# Redesigning a nanobody against a bAvd-like domain-containing protein

Target, the bAvd-like domain-containing protein: MSSGSIPTVYVQWETFLHWLLDRTEGFPKRLRFTLTSRIDNRALDVFERLVEARYSRDKINLLSAINRDLEILRLLLRIAHDRRALDHRAFDHATVQIDTTGRMIGGWLRQQRQRSNTR

Starting binder, a nanobody: QVQLVESGGGSVQAGGSLRLSCAASGQPKKLKQMGWFRQAPGKEREGVAALLVFRGKQYYADSVKGRFTVSLDNAKNTVYLQMNSLKPEDTALYYCAATYRFFRSLFQAEFFDYWGQGTQVTVSA

Folding the sequences together gives this model.
């Protein structure tokens, strides 16, 4: 379930968030109020929900919201790639990091649902 | 909601320094960005400095770069503006502002959700 050799989902997302914010800082200014702002804020919302989920009894709802945020981020980053704000290597990297996070969230969500079903 | 209270304004001579404080109360935990705006008589309100709460990333108007520093004390939910090498053109009513959205290098007032009442800074020649 949890692995001592794999960073927690918080460390995973925090590391990616720093990288992502550095990449979006370089986006063309014409995208600043639309695409850039939406990517930045969605990624920050994921971090905030992860922190909240650590202490909340409402973990299933928070984790489900994070899954929705990850799907939206995938779409926004594809648009950024299509508009050449992200090069191919940056897009591939972001996809890998989002997928890695998604697997961690999926595992956590299955664990929470199993606990609810056996109680 | 969030309430913002500024302090630290006053009068100084050119070349002097002042430190403004802005204490946030209420439910400030979802704030993503905090910043400072100013308005001189007869002029439009303009952005001065802003800070991304997540990692303390600072943004400055060109007219204040190198002279002003924005910082955050997370424990006190207080943002500061250290103003050094003050000039008469820095004379203005200074406002603290905050929002639950992040905008890079942007000092557009309409994007900020919460505002203080302002503190006067006067710099005499």
């Amino acid at each position: 379930m949890s692995s001592g050799s794999i960073p927690t989902v918080y460390v995973q997302w925090e590391t990616f968030l720093h990288w992502l914010l550095d990449r979006t800082e370089g986006f063309p200014k014409r995208l600043r109020f639309t695409l850039t702002s939406r990517i930045d804020n969605r990624a920050l919302d994921v971090f905030e929900r992860l922190v909240e989920a650590r202490y909340s009894r409402d973990k299933i709802n928070l984790l489900s919201a994070i899954n929705r945020d990850l799907e939206i981020l995938r779409l926004l980053l594809r648009i950024a790639h299509d508009r050449r704000a992200l090069d191919h290597r940056a897009f591939d990297h972001a996809t890998v990091q989002i997928d890695t996070t998604g697997r961690m969230i999926g595992g956590w969500l299955r664990q929470q649902r199993q606990r609810s079903n056996t109680r | 909601q969030v309430q913002l209270v500024e302090s630290g304004g006053g009068s100084v001579q050119a070349g002097g320094s002042l430190r403004l404080s802005c204490a946030a109360s209420g439910q400030p935990k979802k704030l993503k960005q905090m910043g400072w705006f100013r308005q001189a008589p007869g002029k439009e309100r303009e952005g001065v400095a802003a800070l991304l709460v997540f990692r303390g990333k600072q943004y400055y108007a060109d007219s204040v770069k190198g002279r002003f520093t924005v910082s955050l004390d997370n424990a006190k939910n207080t943002v500061y503006l250290q103003m050094n090498s003050l000039k008469p053109e820095d004379t203005a009513l200074y406002y603290c502002a905050a929002t639950y959205r992040f905008f890079r290098s942007l000092f557009q007032a309409e994007f900020f959700d919460y505002w203080g009442q302002g503190t006067q800074v006067t710099v005499s020649a």

Structures and outcomes here are computed: a structure prediction model's interface score, not a binding assay, decided how each design fared, and residues are numbered sequentially along each chain as shown.

## 1. F54Y + F103K + R104K

This round changed one residue in CDR2 (F54) and two in CDR3 (F103, R104) of the binder. The predicted effect was strongly negative, and the starting design remained the running best. F54 had been packed among the target's L17, H18, L21, L44 and F47, F103 had sat against S37, and R104 had paired with the acidic E25 and D40. The model could not place the new side chains reliably, so their contacts can't be compared. Swapping an aromatic ring for a charged lysine at 103 may have hurt, but the three mutations were never separated.

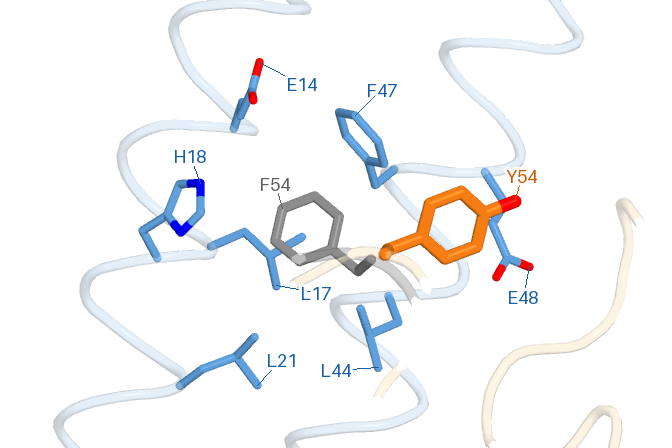
Close-up of F54Y laid onto the earlier design's pose, with the old side chain in gray, the new one in orange and target residues, including L17, L21, L44 and F47, in blue. In every panel, a dashed line is a polar contact in that particular model; the text goes by what most predictions agree on, which may be fewer bonds.

## 2. K32R + R55L + R104H

One mutation fell in each CDR of the binder. Together they made the design more likely to bind, by the model, and all three were carried forward. In CDR1, R32 kept the salt bridges to the target's D45 and E48 that K32 had made, and added a hydrogen bond to N41. In CDR2, R55 had bridged to D22; L55 gave that up and packed on L17, H18 and F47. In CDR3, H104 lost the salt bridges to E25 and D40 but still hydrogen-bonded to T24 and D40. A greasy leucine plausibly suits the nonpolar side chains near 55, though the gain belongs to the set.

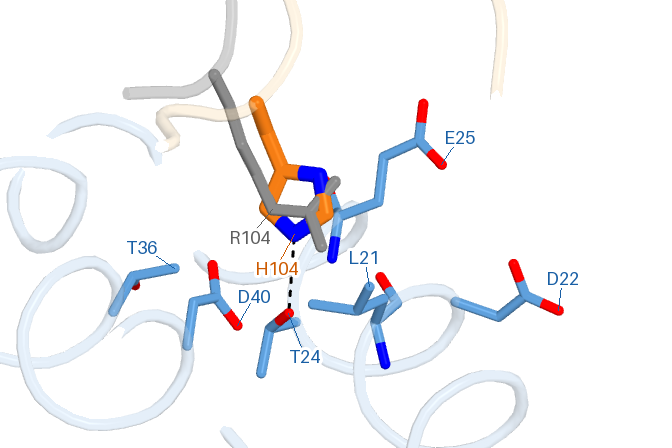
Close-up of R104H, with the target's L21, T24, E25 and D40 among the residues drawn.

## 3. R32I

This single mutation replaced the CDR1 arginine just gained with isoleucine. It was expected to hurt binding badly, and R32 was kept. The arginine had bridged to the target's D45 and E48, hydrogen-bonded to N41 and packed on L44. Isoleucine retained only a marginal touch on L44. The likely reason is charge: an uncharged side chain cannot answer two acidic residues. Because nothing else changed, the predicted loss can be assigned to this position.

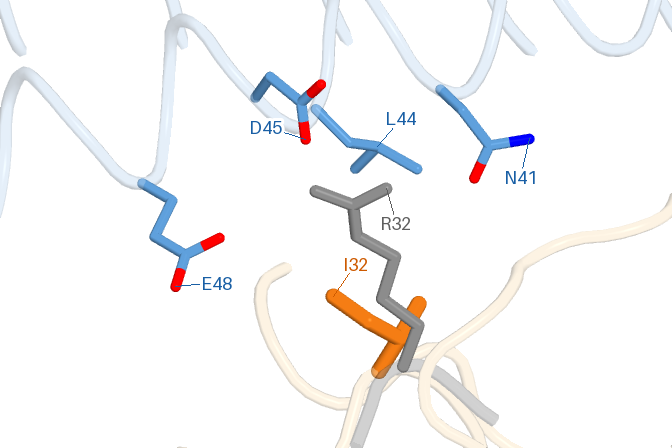
Close-up of R32I, with the target's N41, L44, D45 and E48.

## 4. F103Y

Here a CDR3 phenylalanine gained a hydroxyl group. The model saw practically no difference, so F103 stayed in the running best. Both side chains packed on the target's F33 and S37. The two residues are close in size and both are aromatic, which probably explains why the swap was neutral: the added hydroxyl brought no new contact and cost none.

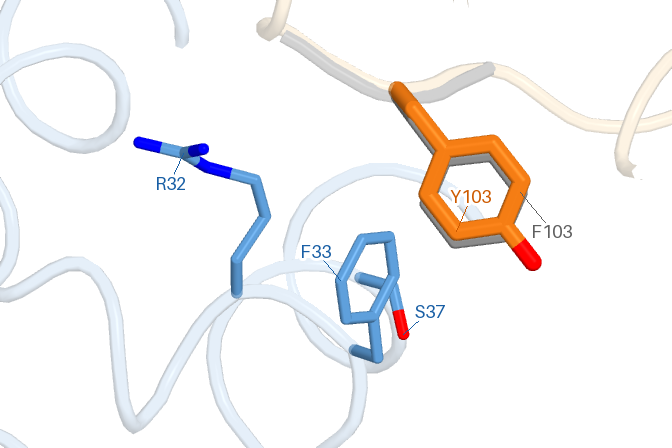
Close-up of F103Y, with the target's own R32, F33 and S37.

## 5. L52F

Position 52 lies in CDR2, where the leucine packed on the target's L44. Phenylalanine in its place was expected to help, and it joined the running best. The larger ring still covered L44 and also reached L21, so a broader nonpolar contact is the probable source of the gain. It came despite small losses nearby: L55 no longer packed on L17, and K57 lost a salt bridge to D22.

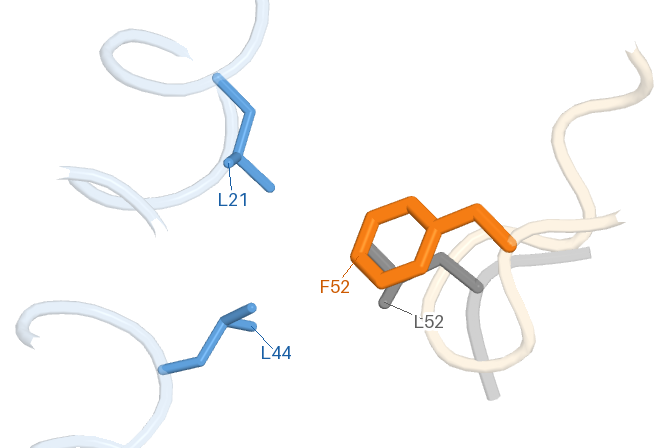
Close-up of L52F, with the target's L21 and L44.

## 6. F54L + H104K + Q108E

This round paired a CDR2 mutation with two in CDR3. The resulting design was much less likely to bind, by the model, and none of the three was kept. F54 had packed on the target's L17, L21, L44 and F47, whereas L54 held only F47. Q108 had lain against F33, and E108 hardly met it. K104, by contrast, gained salt bridges to E25 and D40, so its own contacts don't account for the drop. An acidic group beside the nonpolar F33 is one plausible problem, but the blame can't be divided.

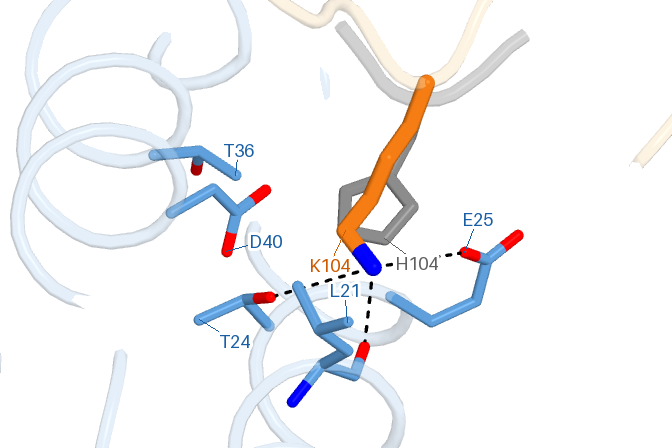
Close-up of H104K, with the target's L21, T24, E25, T36 and D40.

## 7. H104K + F111D

Both mutations were in CDR3. The predicted effect was again heavily negative, leaving H104 and F111 in place. H104 had hydrogen-bonded to the target's T24 and D40, and F111 had packed on F33. Neither replacement could be placed with confidence, so what became of those contacts is unclear. Putting a charged aspartate where a phenylalanine met another aromatic ring is a reasonable suspect, but this pairing doesn't isolate it from H104K.

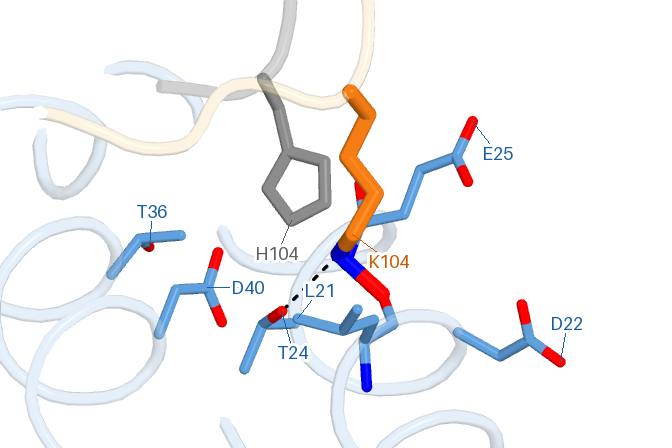
Close-up of H104K, with the target's L21, D22, T24, E25, T36 and D40.

## 8. F54V + L55T + F102V

Two neighboring CDR2 residues and one in CDR3 all became smaller. The model expected this to hurt a great deal, and the running best was unchanged. F54 had covered the target's L17, L21, L44 and F47, L55 had packed on H18, and F102 had packed on L21, D40 and L44 while its backbone hydrogen-bonded to N41. The new side chains had no dependable placement. Losing nonpolar bulk at three places at once probably mattered, but the round can't say which loss weighed most.

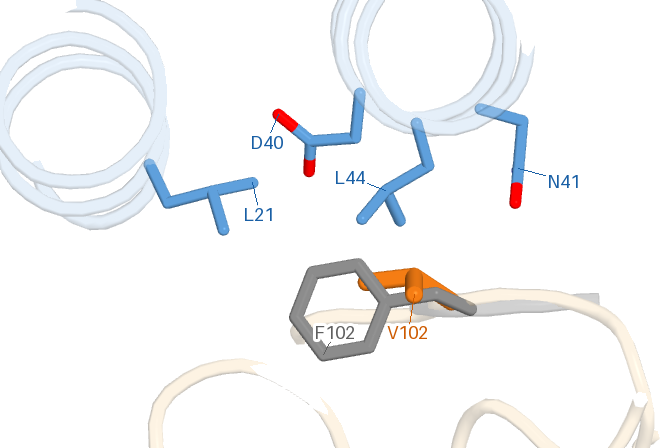
Close-up of F102V, with the target's L21, D40, N41 and L44.

## 9. K57Y

This was a lone CDR2 mutation, lysine to tyrosine. It made the design less likely to bind, by the model, and K57 was retained. The lysine had formed a salt bridge with the target's E25. Tyrosine hydrogen-bonded to H18 instead, and H104 picked up a hydrogen bond to the backbone of L21. Those gains evidently didn't compensate, and the missing positive charge opposite E25 is the likeliest reason.

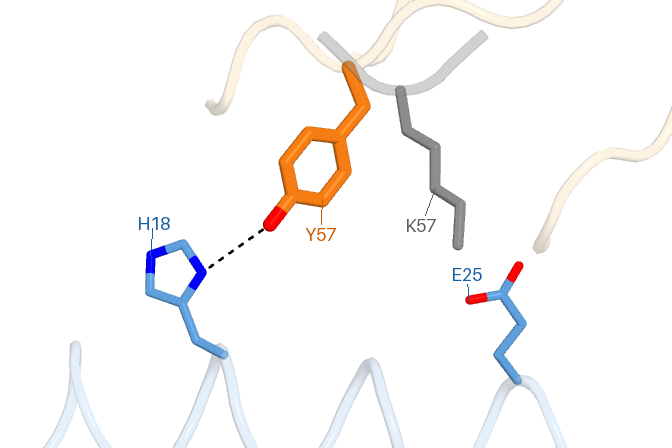
Close-up of K57Y, with the target's H18 and E25.

## 10. R101K + F103W

Two CDR3 residues changed here, one conservatively and one to a larger aromatic. The predicted effect was negative, and neither was adopted. Residue 101 only grazed the target's N41 before and after. W103 kept the packing on F33 and S37 that F103 had, but Q108 lost its own contact with F33. The bulkier tryptophan may have disturbed that neighbor, although R101K can't be excluded as a contributor.

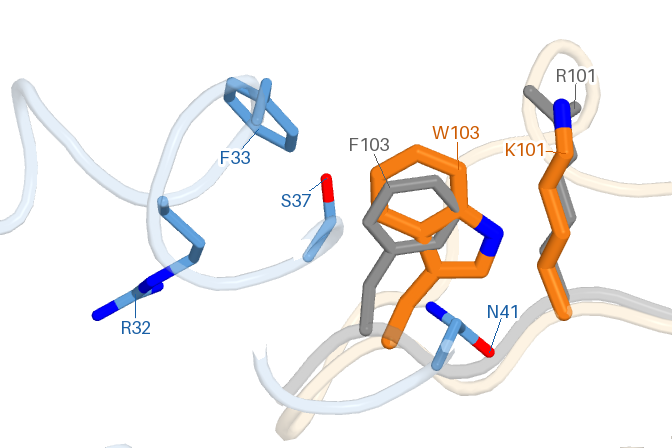
Close-up of F103W and R101K, with the target's own R32, F33, S37 and N41.

## 11. R32E

The CDR1 arginine was tested again, this time with its charge reversed. Binding was expected to suffer severely, so R32 stayed. It had bridged to the target's D45 and E48, and glutamate had no reliable position in the model. Like charges repel, which is the simplest explanation for a negative residue faring so poorly beside two acidic ones.

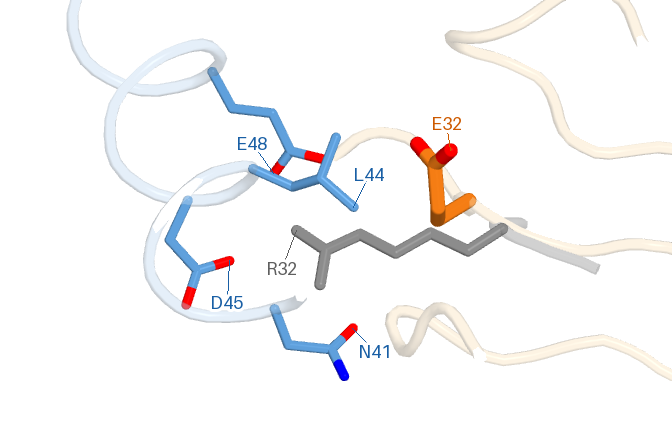
Close-up of R32E, with the target's N41, L44, D45 and E48.

## 12. L55F + Y59R + F103G

This round combined two CDR2 mutations with one in CDR3. By the model, the design became far less likely to bind, and all three were dropped. Some contacts grew: F55 packed on the target's L17, H18 and L21, R59 formed a salt bridge with E25, and the binder's S105 hydrogen-bonded to the target's own R32. Against that, G103 had no side chain to pack on F33 and S37, and F52 lost L21. The vanished aromatic at 103 is the probable culprit, though not a proven one.

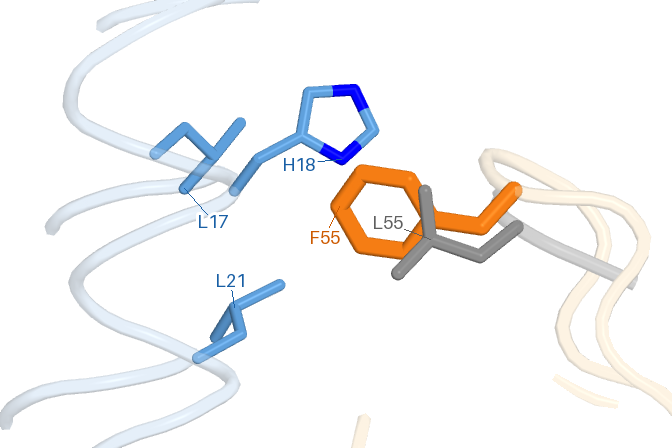
Close-up of L55F, with the target's L17, H18 and L21.

## 13. F54L + Y100F

One CDR2 and one CDR3 residue changed. The predicted effect was positive, and both mutations entered the running best. The contacts don't explain why. L54 packed only on the target's F47, where F54 had also covered L17, L21 and L44, and residue 100 had no steady contact with the target in either form. The two mutations were not tried apart, so the credit stays shared.

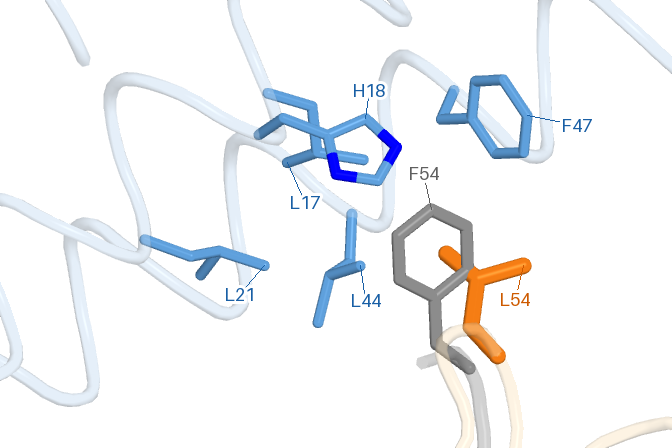
Close-up of F54L, with the target's L17, H18, L21, L44 and F47.

## 14. R32P + L55F

A CDR1 mutation was joined to one in CDR2. The design was expected to bind much less well, and R32 and L55 were both kept. R32 had held its salt bridges to the target's D45 and E48, while L55 had packed on H18. Neither new side chain was confidently placed. Proline carries no charge to offer the two acids, which probably counted heavily, but L55F may have added to the damage.

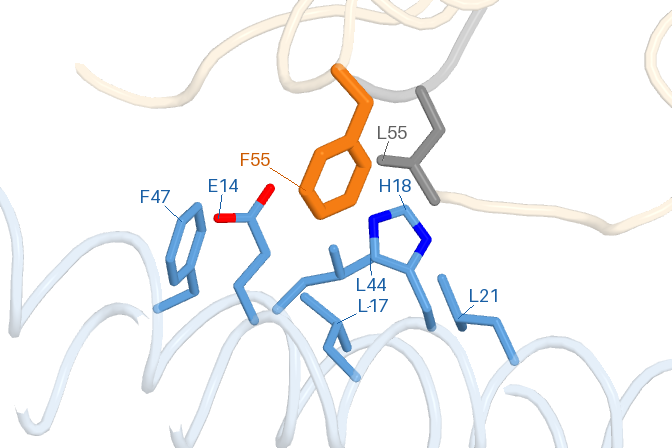
Close-up of L55F, with the target's E14, L17, H18, L21, L44 and F47.

## 15. R101N + Q108E

Both mutations sat in CDR3. The predicted effect was strongly negative, and the running best stood. Residue 101 made only slight contact with the target's N41 in either form. Q108 had packed on F33, and E108 lost that contact. A charged group is a poor match for a nonpolar ring, so Q108E looks the more likely cause, without R101N being cleared.

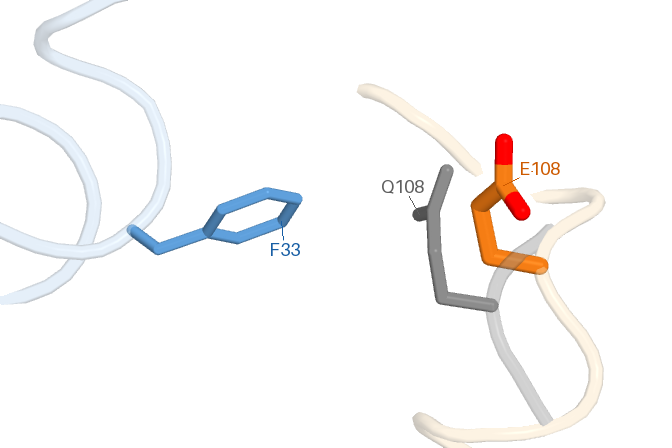
Close-up of Q108E, with the target's F33.

## The final design

The best design overall was the one from round 13, carrying K32R + L52F + F54L + R55L + Y100F + R104H. The model ranked it far more likely to bind than the start, with moderate confidence in its interface.

Final binder: QVQLVESGGGSVQAGGSLRLSCAASGQPKKLRQMGWFRQAPGKEREGVAALFVLLGKQYYADSVKGRFTVSLDNAKNTVYLQMNSLKPEDTALYYCAATFRFFHSLFQAEFFDYWGQGTQVTVSA

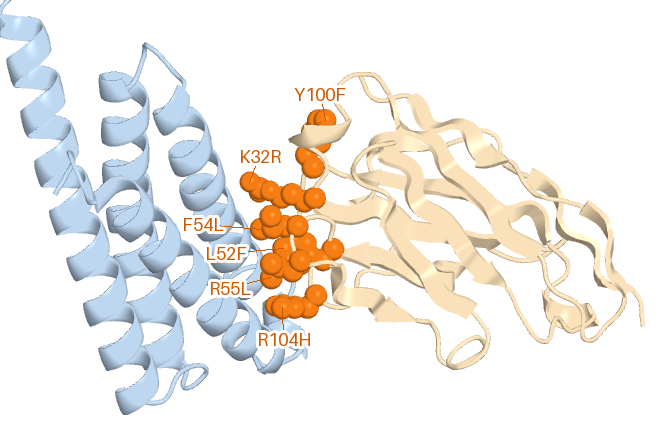
The whole final complex, with the target in pale blue, the binder in pale orange and the side chains that differ from the start as orange spheres.

## What this target wants from a binder

The clearest preference is for a positive charge at 32, facing the target's D45 and E48. Isoleucine and glutamate each failed there alone, and proline failed in company. K57, opposite E25, is the second charged anchor: tyrosine was predicted to be worse.

Between them, CDR2 should present nonpolar side chains. Phenylalanine at 52 was favored on its own, over L21 and L44. Leucine at 54 and 55 appeared in improved designs, but always alongside other mutations.

In CDR3, the predictions favor an aromatic at 103, against F33 and S37. Phenylalanine and tyrosine were equivalent, while tryptophan, lysine and glycine appeared only in rounds that lost ground. At 104, histidine came in with a winning set, and lysine was in three poor ones, for reasons the contacts don't reveal. Around F33, it seems wise to keep Q108 and F111 and avoid acidic replacements, though neither position was tested alone.